The target is the gelsolin-like domain-containing protein of Schistosoma curassoni.

Target sequence: MFHLSVEESGLQEEAWCSVLNTHCPRLFVWRVEKFKIRPVNENDYGHFFNGDSYIVLNIYSKGRGLGYDVHSWVGSKSTPEEYTTAVYKTVELDAVLDNQAVQHREVEQYESCLFKSYFSCFR

Starting minibinder sequence: SDRSRDDERRERRRRKFRELKEDAGDQAEQMEEQSERGEEITDEQRDLFLRTGEALLELKQQQ

Here is the predicted structure of the unmutated complex.
Amino acid sequence: MFHLSVEESGLQEEAWCSVLNTHCPRLFVWRVEKFKIRPVNENDYGHFFNGDSYIVLNIYSKGRGLGYDVHSWVGSKSTPEEYTTAVYKTVELDAVLDNQAVQHREVEQYESCLFKSYFSCFR
Amino acid sequence: SDRSRDDERRERRRRKFRELKEDAGDQAEQMEEQSERGEEITDEQRDLFLRTGEALLELKQQQ
């Protein structure tokens, strides 16, 4: 089925259900597995494998509402399909967030200070 | 006029962005189905998917 819109595809993605149910500041991390994403266990937050790509969403307080920073993180040994899946899923997530997210690209060893600030133990 | 042309350019960009998002989703879905069936993902499919993702990033940066 190639006519499914990004908005319709985003509504079918179970990972985004948790995001849509979140109404306060929160950090999410997902790991790309082939053409899908899986949540990272909170105990493993801040540990990024060089063979993988990841998506990180930070929800923060912004005035009387919420702000969103979406990051794609690419490991030095991540495959092109994993990287591109991360890109596509960050676009899908932004669509689910009514295009309110600020998109960030993070590269292994060159991560932004903002990205690193989310994690007490970044490795 | 300038106003009308600006509106048309913005609408074309939105449509292109939407189409690229849909293309990326369709490509990913097809490749996932192929992988589940044990079928090979071709270099052409990988290259197309990569280029689609790059195009999405370029358009997002122009917003």
């Amino acid at each position: 089925m190639f006519h499914l819109s990004v908005e319709e595809s985003g509504l079918q993605e179970e990972a985004w259900c948790s995001v849509l149910n979140t109404h306060c500041p929160r950090l999410f991390v997902w790991r790309v597995e082939k053409f899908k994403i899986r949540p990272v266990n909170e105990n493993d937050y801040g540990h990024f494998f060089n063979g993988d790509s990841y998506i990180v969403l930070n929800i923060y307080s912004k005035g009387r509402g919420l702000g969103y920073d979406v990051h794609s993180w690419v490991g030095s040994k991540s495959t092109p399909e994993e990287y591109t899946t991360a890109v596509y899923k960050t676009v899908e997530l932004d669509a689910v967030l009514d295009n309110q997210a600020v998109q960030h690209r993070e590269v292994e060893q060159y991560e932004s200070c903002l990205f690193k600030s989310y994690f007490s133990c970044f490795r | 006029s300038d106003r009308s042309r600006d509106d048309e350019r913005r609408e074309r960009r939105r449509r292109k962005f939407r189409e690229l998002k849909e293309d990326a989703g369709d490509q990913a879905e097809q490749m996932e189905e192929q992988s589940e069936r044990g079928e090979e993902i071709t270099d052409e499919q990988r290259d197309l998917f990569l280029r689609t993702g790059e195009a999405l990033l370029e358009l997002k940066q122009q917003q």

All structures and binding outcomes described here were computed, and none was measured.

## Mutant 1: F49G

F49G, in the binder's second helix, gave a poorer predicted binder than the starting design. The phenylalanine had rested against target F35, T84 and T85. With glycine, the binder could not be placed reliably, suggesting that the ring helped to anchor it.

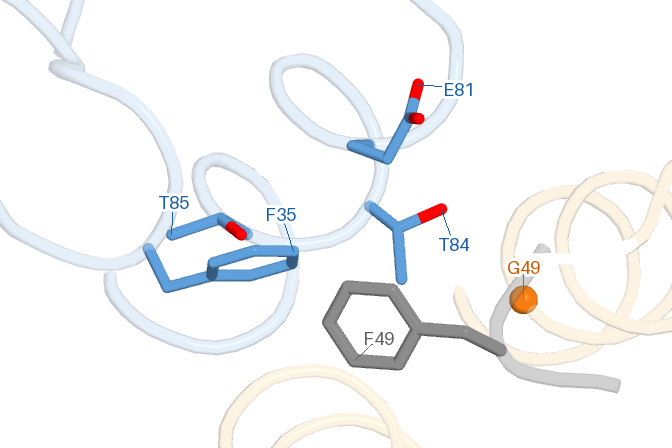
F49G near target F35, T84 and T85, with the old side chain gray, the new one orange and target residues blue. Each close-up shows one of several predicted models, with close polar atoms joined by dashes; some don't hold up in repeat predictions, and the text doesn't count them.

## Mutant 2: K21A and A24S

K21A and A24S, both in the first helix, left predicted affinity about level. Shortening binder residue 21 gave up target V6 but kept V91, while serine met target Y88 as alanine had. Binder S35 also lost its hydrogen bond to target K34. The starting design remained the parent.

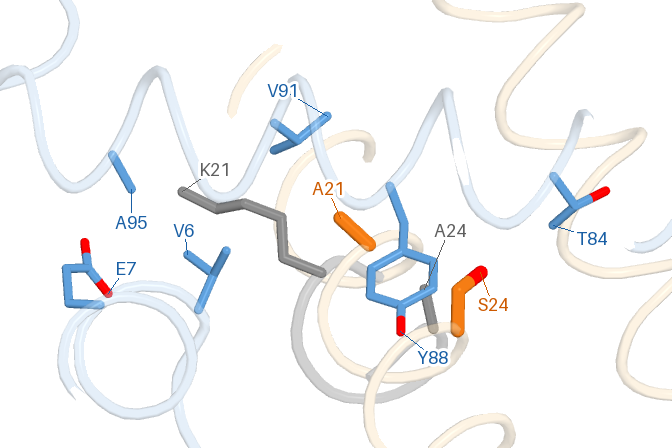
K21A and A24S beside target V6, Y88 and V91.

## Mutant 3: D26V

By the score, D26V made little difference. This first-helix aspartate had only grazed target H3, and valine settled against it. The closer nonpolar contact apparently offered no net advantage, and the substitution was not kept.

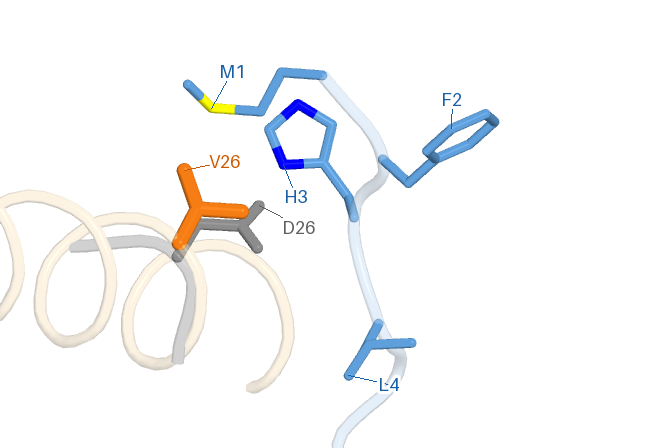
D26V beside target M1, F2, H3 and L4.

## Mutant 4: F49H

Predicted affinity fell with F49H. Where phenylalanine had lain against target F35, T84 and T85, histidine left the binding arrangement uncertain. Taken with the glycine result, this suggested a need for a large hydrophobic side chain, which a smaller, more polar ring could not meet.

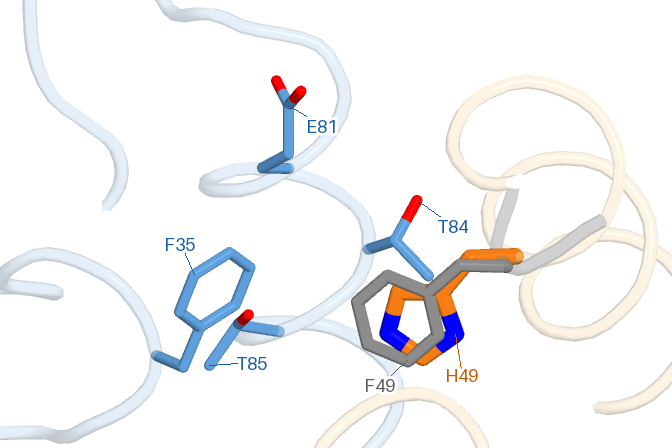
F49H near target F35, E81, T84 and T85.

## Mutant 5: K21A and A24L

The mutant carrying K21A and A24L was superior by the score and became the parent. Binder A21 again kept target V91, and L24 lay against target Y88. Elsewhere, binder K60 gained a hydrogen bond to target Q103, while F49 lost target T85. Only residue 24 differed from mutant 2, so leucine made the difference, probably by covering the tyrosine ring better than serine or alanine.

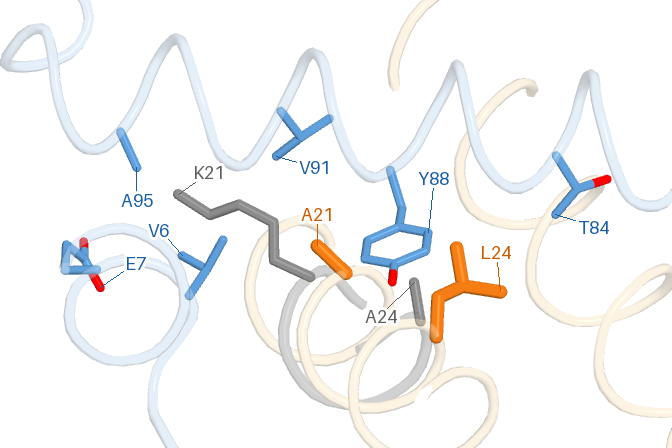
K21A and A24L beside target V6, T84, Y88 and V91.

## Mutant 6: E29R

E29R raised predicted affinity and was carried forward. The first-helix glutamate had touched only target M1. Arginine kept that contact, reached target L4 and hydrogen-bonded to target S9, plausibly because it combines a long stem with a hydrogen-donating tip. Binder D26 also gained a hydrogen bond to the target L4 backbone, binder R18 formed a salt bridge with target E7, and binder L24 reached target T84.

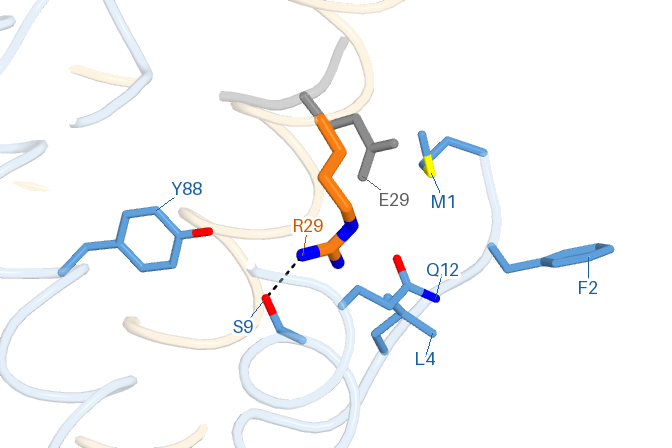
E29R among target M1, F2, L4 and S9.

## Mutant 7: E22Y and F49H

Together, E22Y and F49H made a far poorer predicted binder. In the parent's first helix, E22 had hydrogen-bonded to target H3 and the V6 backbone, while F49 met target F35 and T84. The mutant had no dependable docking position. F49H had already been unfavorable alone, so tyrosine may have added to the loss, but it was never tested separately.

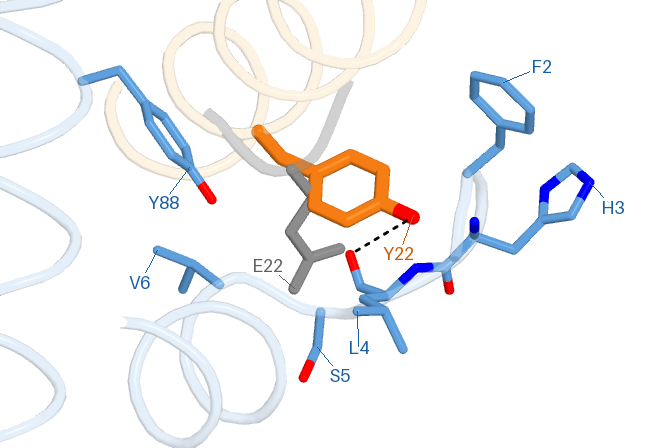
E22Y near target H3, S5 and V6.

## Mutant 8: A21F and L57I

With A21F and L57I, predicted affinity barely moved, and the parent stayed. Binder F21 extended beyond target V91 to L4, V6, Y88 and E92. In the second helix, I57 kept target V87 but lost Y83. Binder E22 also lost both hydrogen bonds and R18 its salt bridge, so gains and losses may have cancelled.

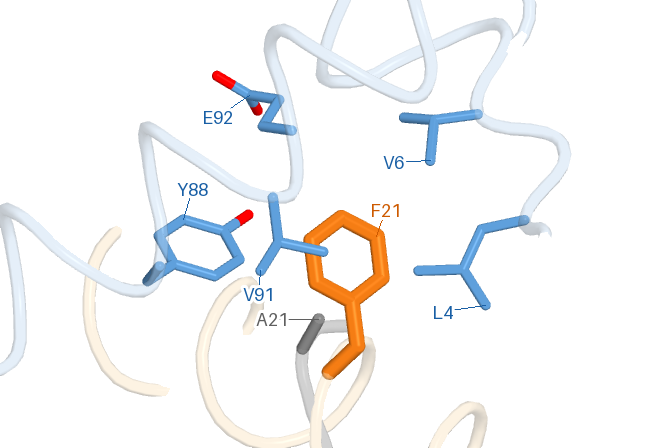
A21F among target L4, V6, Y88, V91 and E92.

## Mutant 9: L24K

L24K was far inferior by the score. Lysine still lay against target T84 and Y88 and even added a hydrogen bond to T84. However, binder F49 lost target T84, and binder R29 and Q30 lost target M1. A charged group was probably costly on a surface that leucine had covered with hydrocarbon.

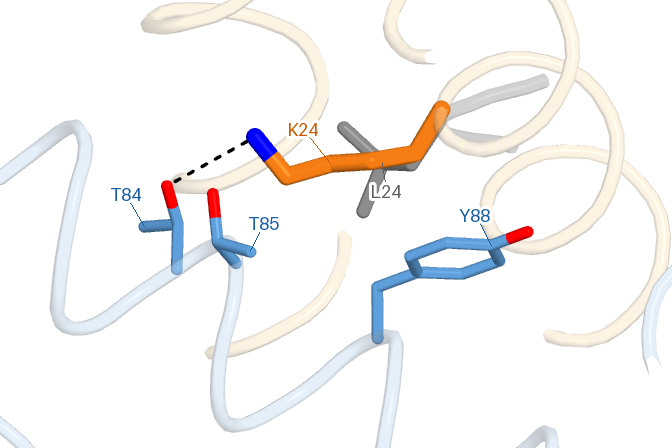
L24K beside target T84, T85 and Y88.

## Mutant 10: A21G and E22K

Predicted affinity dropped steeply with A21G and E22K. Binder G21 lost target V91. K22 still touched target H3, but without the glutamate's hydrogen bonds to H3 and the V6 backbone, and binder D26 lost its bond to the target L4 backbone. Glycine can loosen a helix, and lysine's amine cannot accept hydrogen bonds as glutamate does, so either substitution could have been responsible.

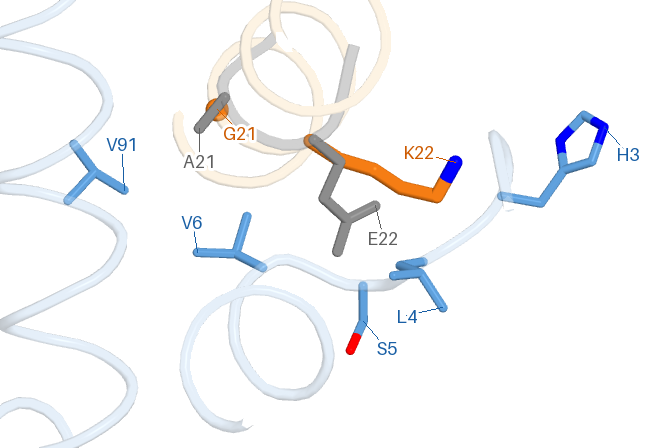
A21G and E22K near target H3, S5, V6 and V91.

## Mutant 11: R29Q and M31F

The pair R29Q and M31F yielded a poorer predicted binder. Arginine had engaged target M1, L4 and S9, whereas the shorter glutamine held no lasting contact, and binder Q30 and E33 also let go of target M1. Binder F31 met target F35 just as methionine had. Losing arginine seemed the likelier cause, though the two effects were not separated.

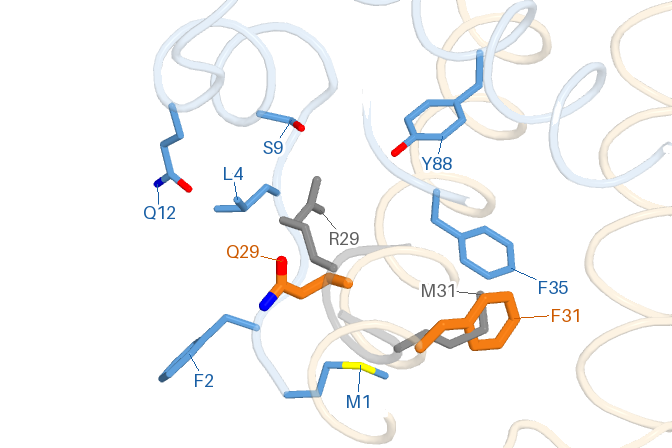
R29Q and M31F with target M1, L4, S9 and F35.

## Mutant 12: L56F

L56F sharply raised predicted affinity, making this mutant the parent. In the second helix, leucine had touched only target V87, while phenylalanine spanned V87, Y88 and V91. The broad ring probably suited this hydrophobic face of a target helix. Binder K60 also reached target V87 and V91, and R29 hydrogen-bonded to the target F2 backbone. The gain came despite the loss of binder R18's salt bridge and E22's backbone hydrogen bond.

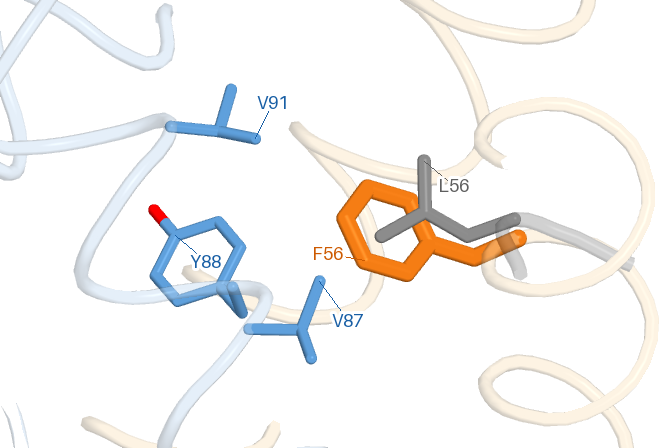
L56F against target V87, Y88 and V91.

## Mutant 13: F17Y

F17Y proved inferior by the score. Both rings at this first-helix position rested on target V91, so the contacts did not explain the decline. The added hydroxyl may have been poorly accommodated beside a nonpolar surface.

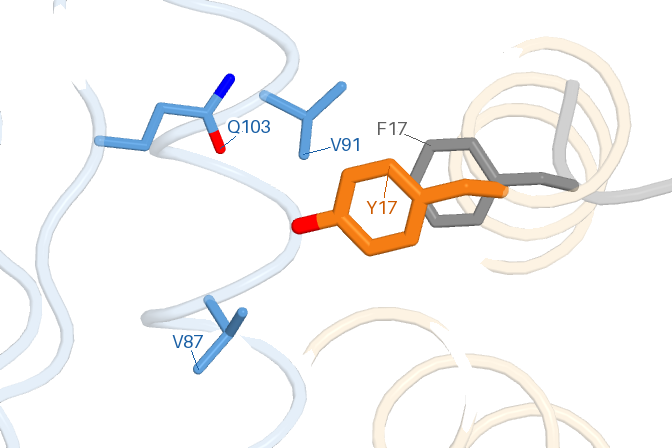
F17Y near target V87, V91 and Q103.

## Mutant 14: S35Y and R46L

S35Y and R46L produced a predicted binder comparable to the parent, and neither was kept. In the first helix, serine had made no stable contact, whereas Y35 lay against target K34 and F35. In the second, L46 gave up the salt bridge to target E81 and only brushed target F35. Either the new packing offset the lost charge pair, or neither mattered much.

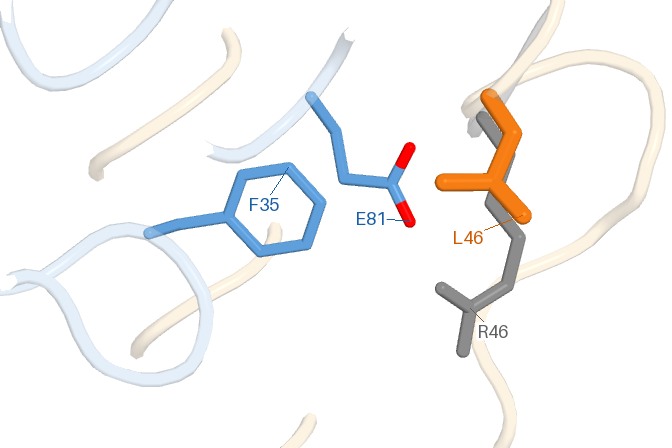
R46L near target F35 and E81.

## Mutant 15: F17Y and G53H

Combining F17Y with G53H lowered predicted affinity greatly. The binder docked differently, with Y17 leaving target V91 to hydrogen-bond with target D94 and N99. In the second helix, G53 had scarcely reached target T84, whereas histidine hydrogen-bonded to target Y83 and pressed on V87. Its bulk may have forced the shift, although F17Y carried a penalty of its own.

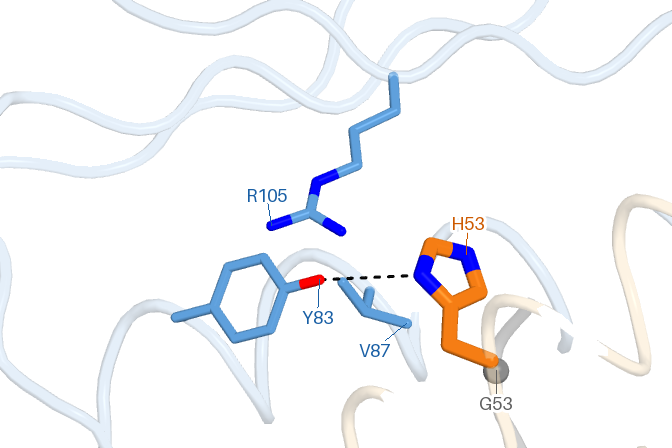
G53H near target Y83, V87 and R105, with the old binder laid onto the new pose.

## Mutant 16: D6T and G53H

D6T with G53H gave a much poorer predicted binder. Binder residue 6, in the first helix, had no persistent target contact in either form. H53 met target Y83, T84 and V87 and hydrogen-bonded to T84, but binder F17 lost target V91 and L50 lost target E81. Histidine was never tested alone, yet both mutants carrying it suggested that bulk here disturbed the surrounding fit.

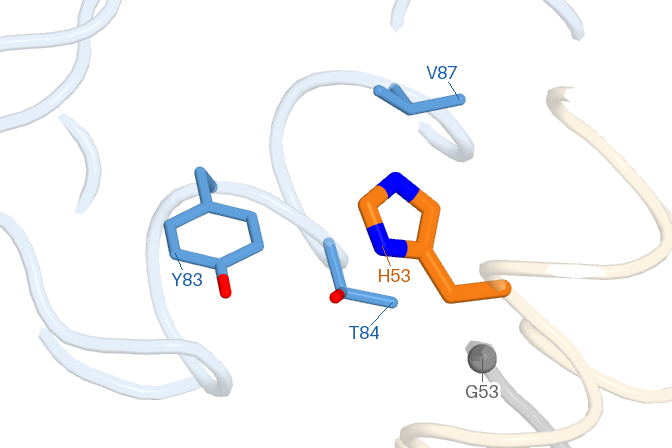
G53H against target Y83, T84 and V87.

## Mutant 17: E22N and S35Y

E22N and S35Y left predicted affinity essentially unchanged and were not adopted. Binder N22 kept target S5 and exchanged the hydrogen bond to target H3 for one to the V6 backbone. Binder Y35 again met target K34 and F35, and binder E36 gained a salt bridge with target K36. A negative charge at binder position 22 therefore seemed dispensable in this pairing.

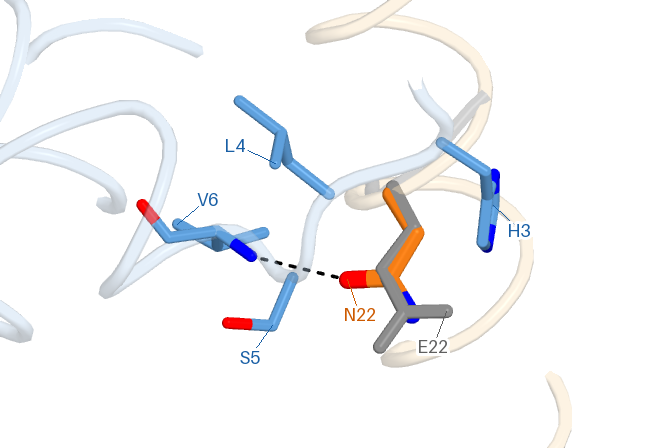
E22N beside target H3, L4, S5 and V6.

## What the predictions favor

The best design was mutant 12, carrying K21A, A24L, E29R and L56F. It was far superior to the starting design by the score, and its interface was modelled with confidence.

Final sequence: SDRSRDDERRERRRRKFRELAEDLGDQARQMEEQSERGEEITDEQRDLFLRTGEAFLELKQQQ

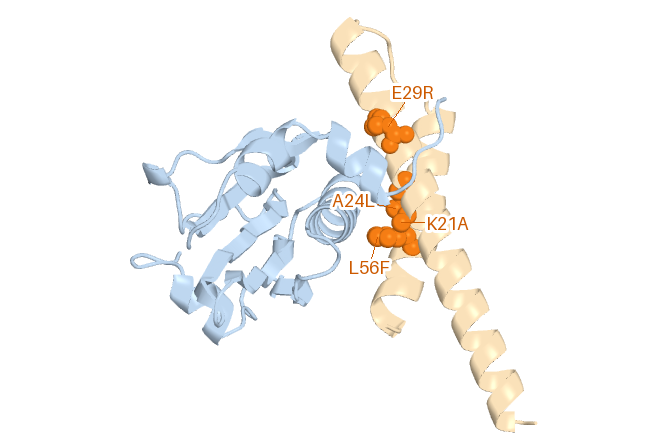
The final complex, with the target pale blue, the binder pale orange and side chains that differ from the start as orange spheres.

The predictions favored hydrophobic coverage of the target helix bearing T84, V87, Y88 and V91. On the binder, that meant leucine at 24 and phenylalanine at 17 and 56, with another phenylalanine at 49 linking target T84 to F35.

The target's N-terminal stretch appeared to suit polar partners. Arginine was preferred at binder position 29, reaching target F2, L4 and S9. Binder E22 and D26 added hydrogen bonds nearby, though asparagine at 22 and valine at 26 were tolerated.

The predictions argued against glycine or histidine at binder position 49, lysine at 24 and tyrosine at 17. Less certainly, since these came only in pairs, they disfavored histidine in place of G53, glutamine at 29, glycine at 21, and lysine or tyrosine at 22. Extra contacts alone did not ensure higher predicted affinity, especially when neighboring ones were lost.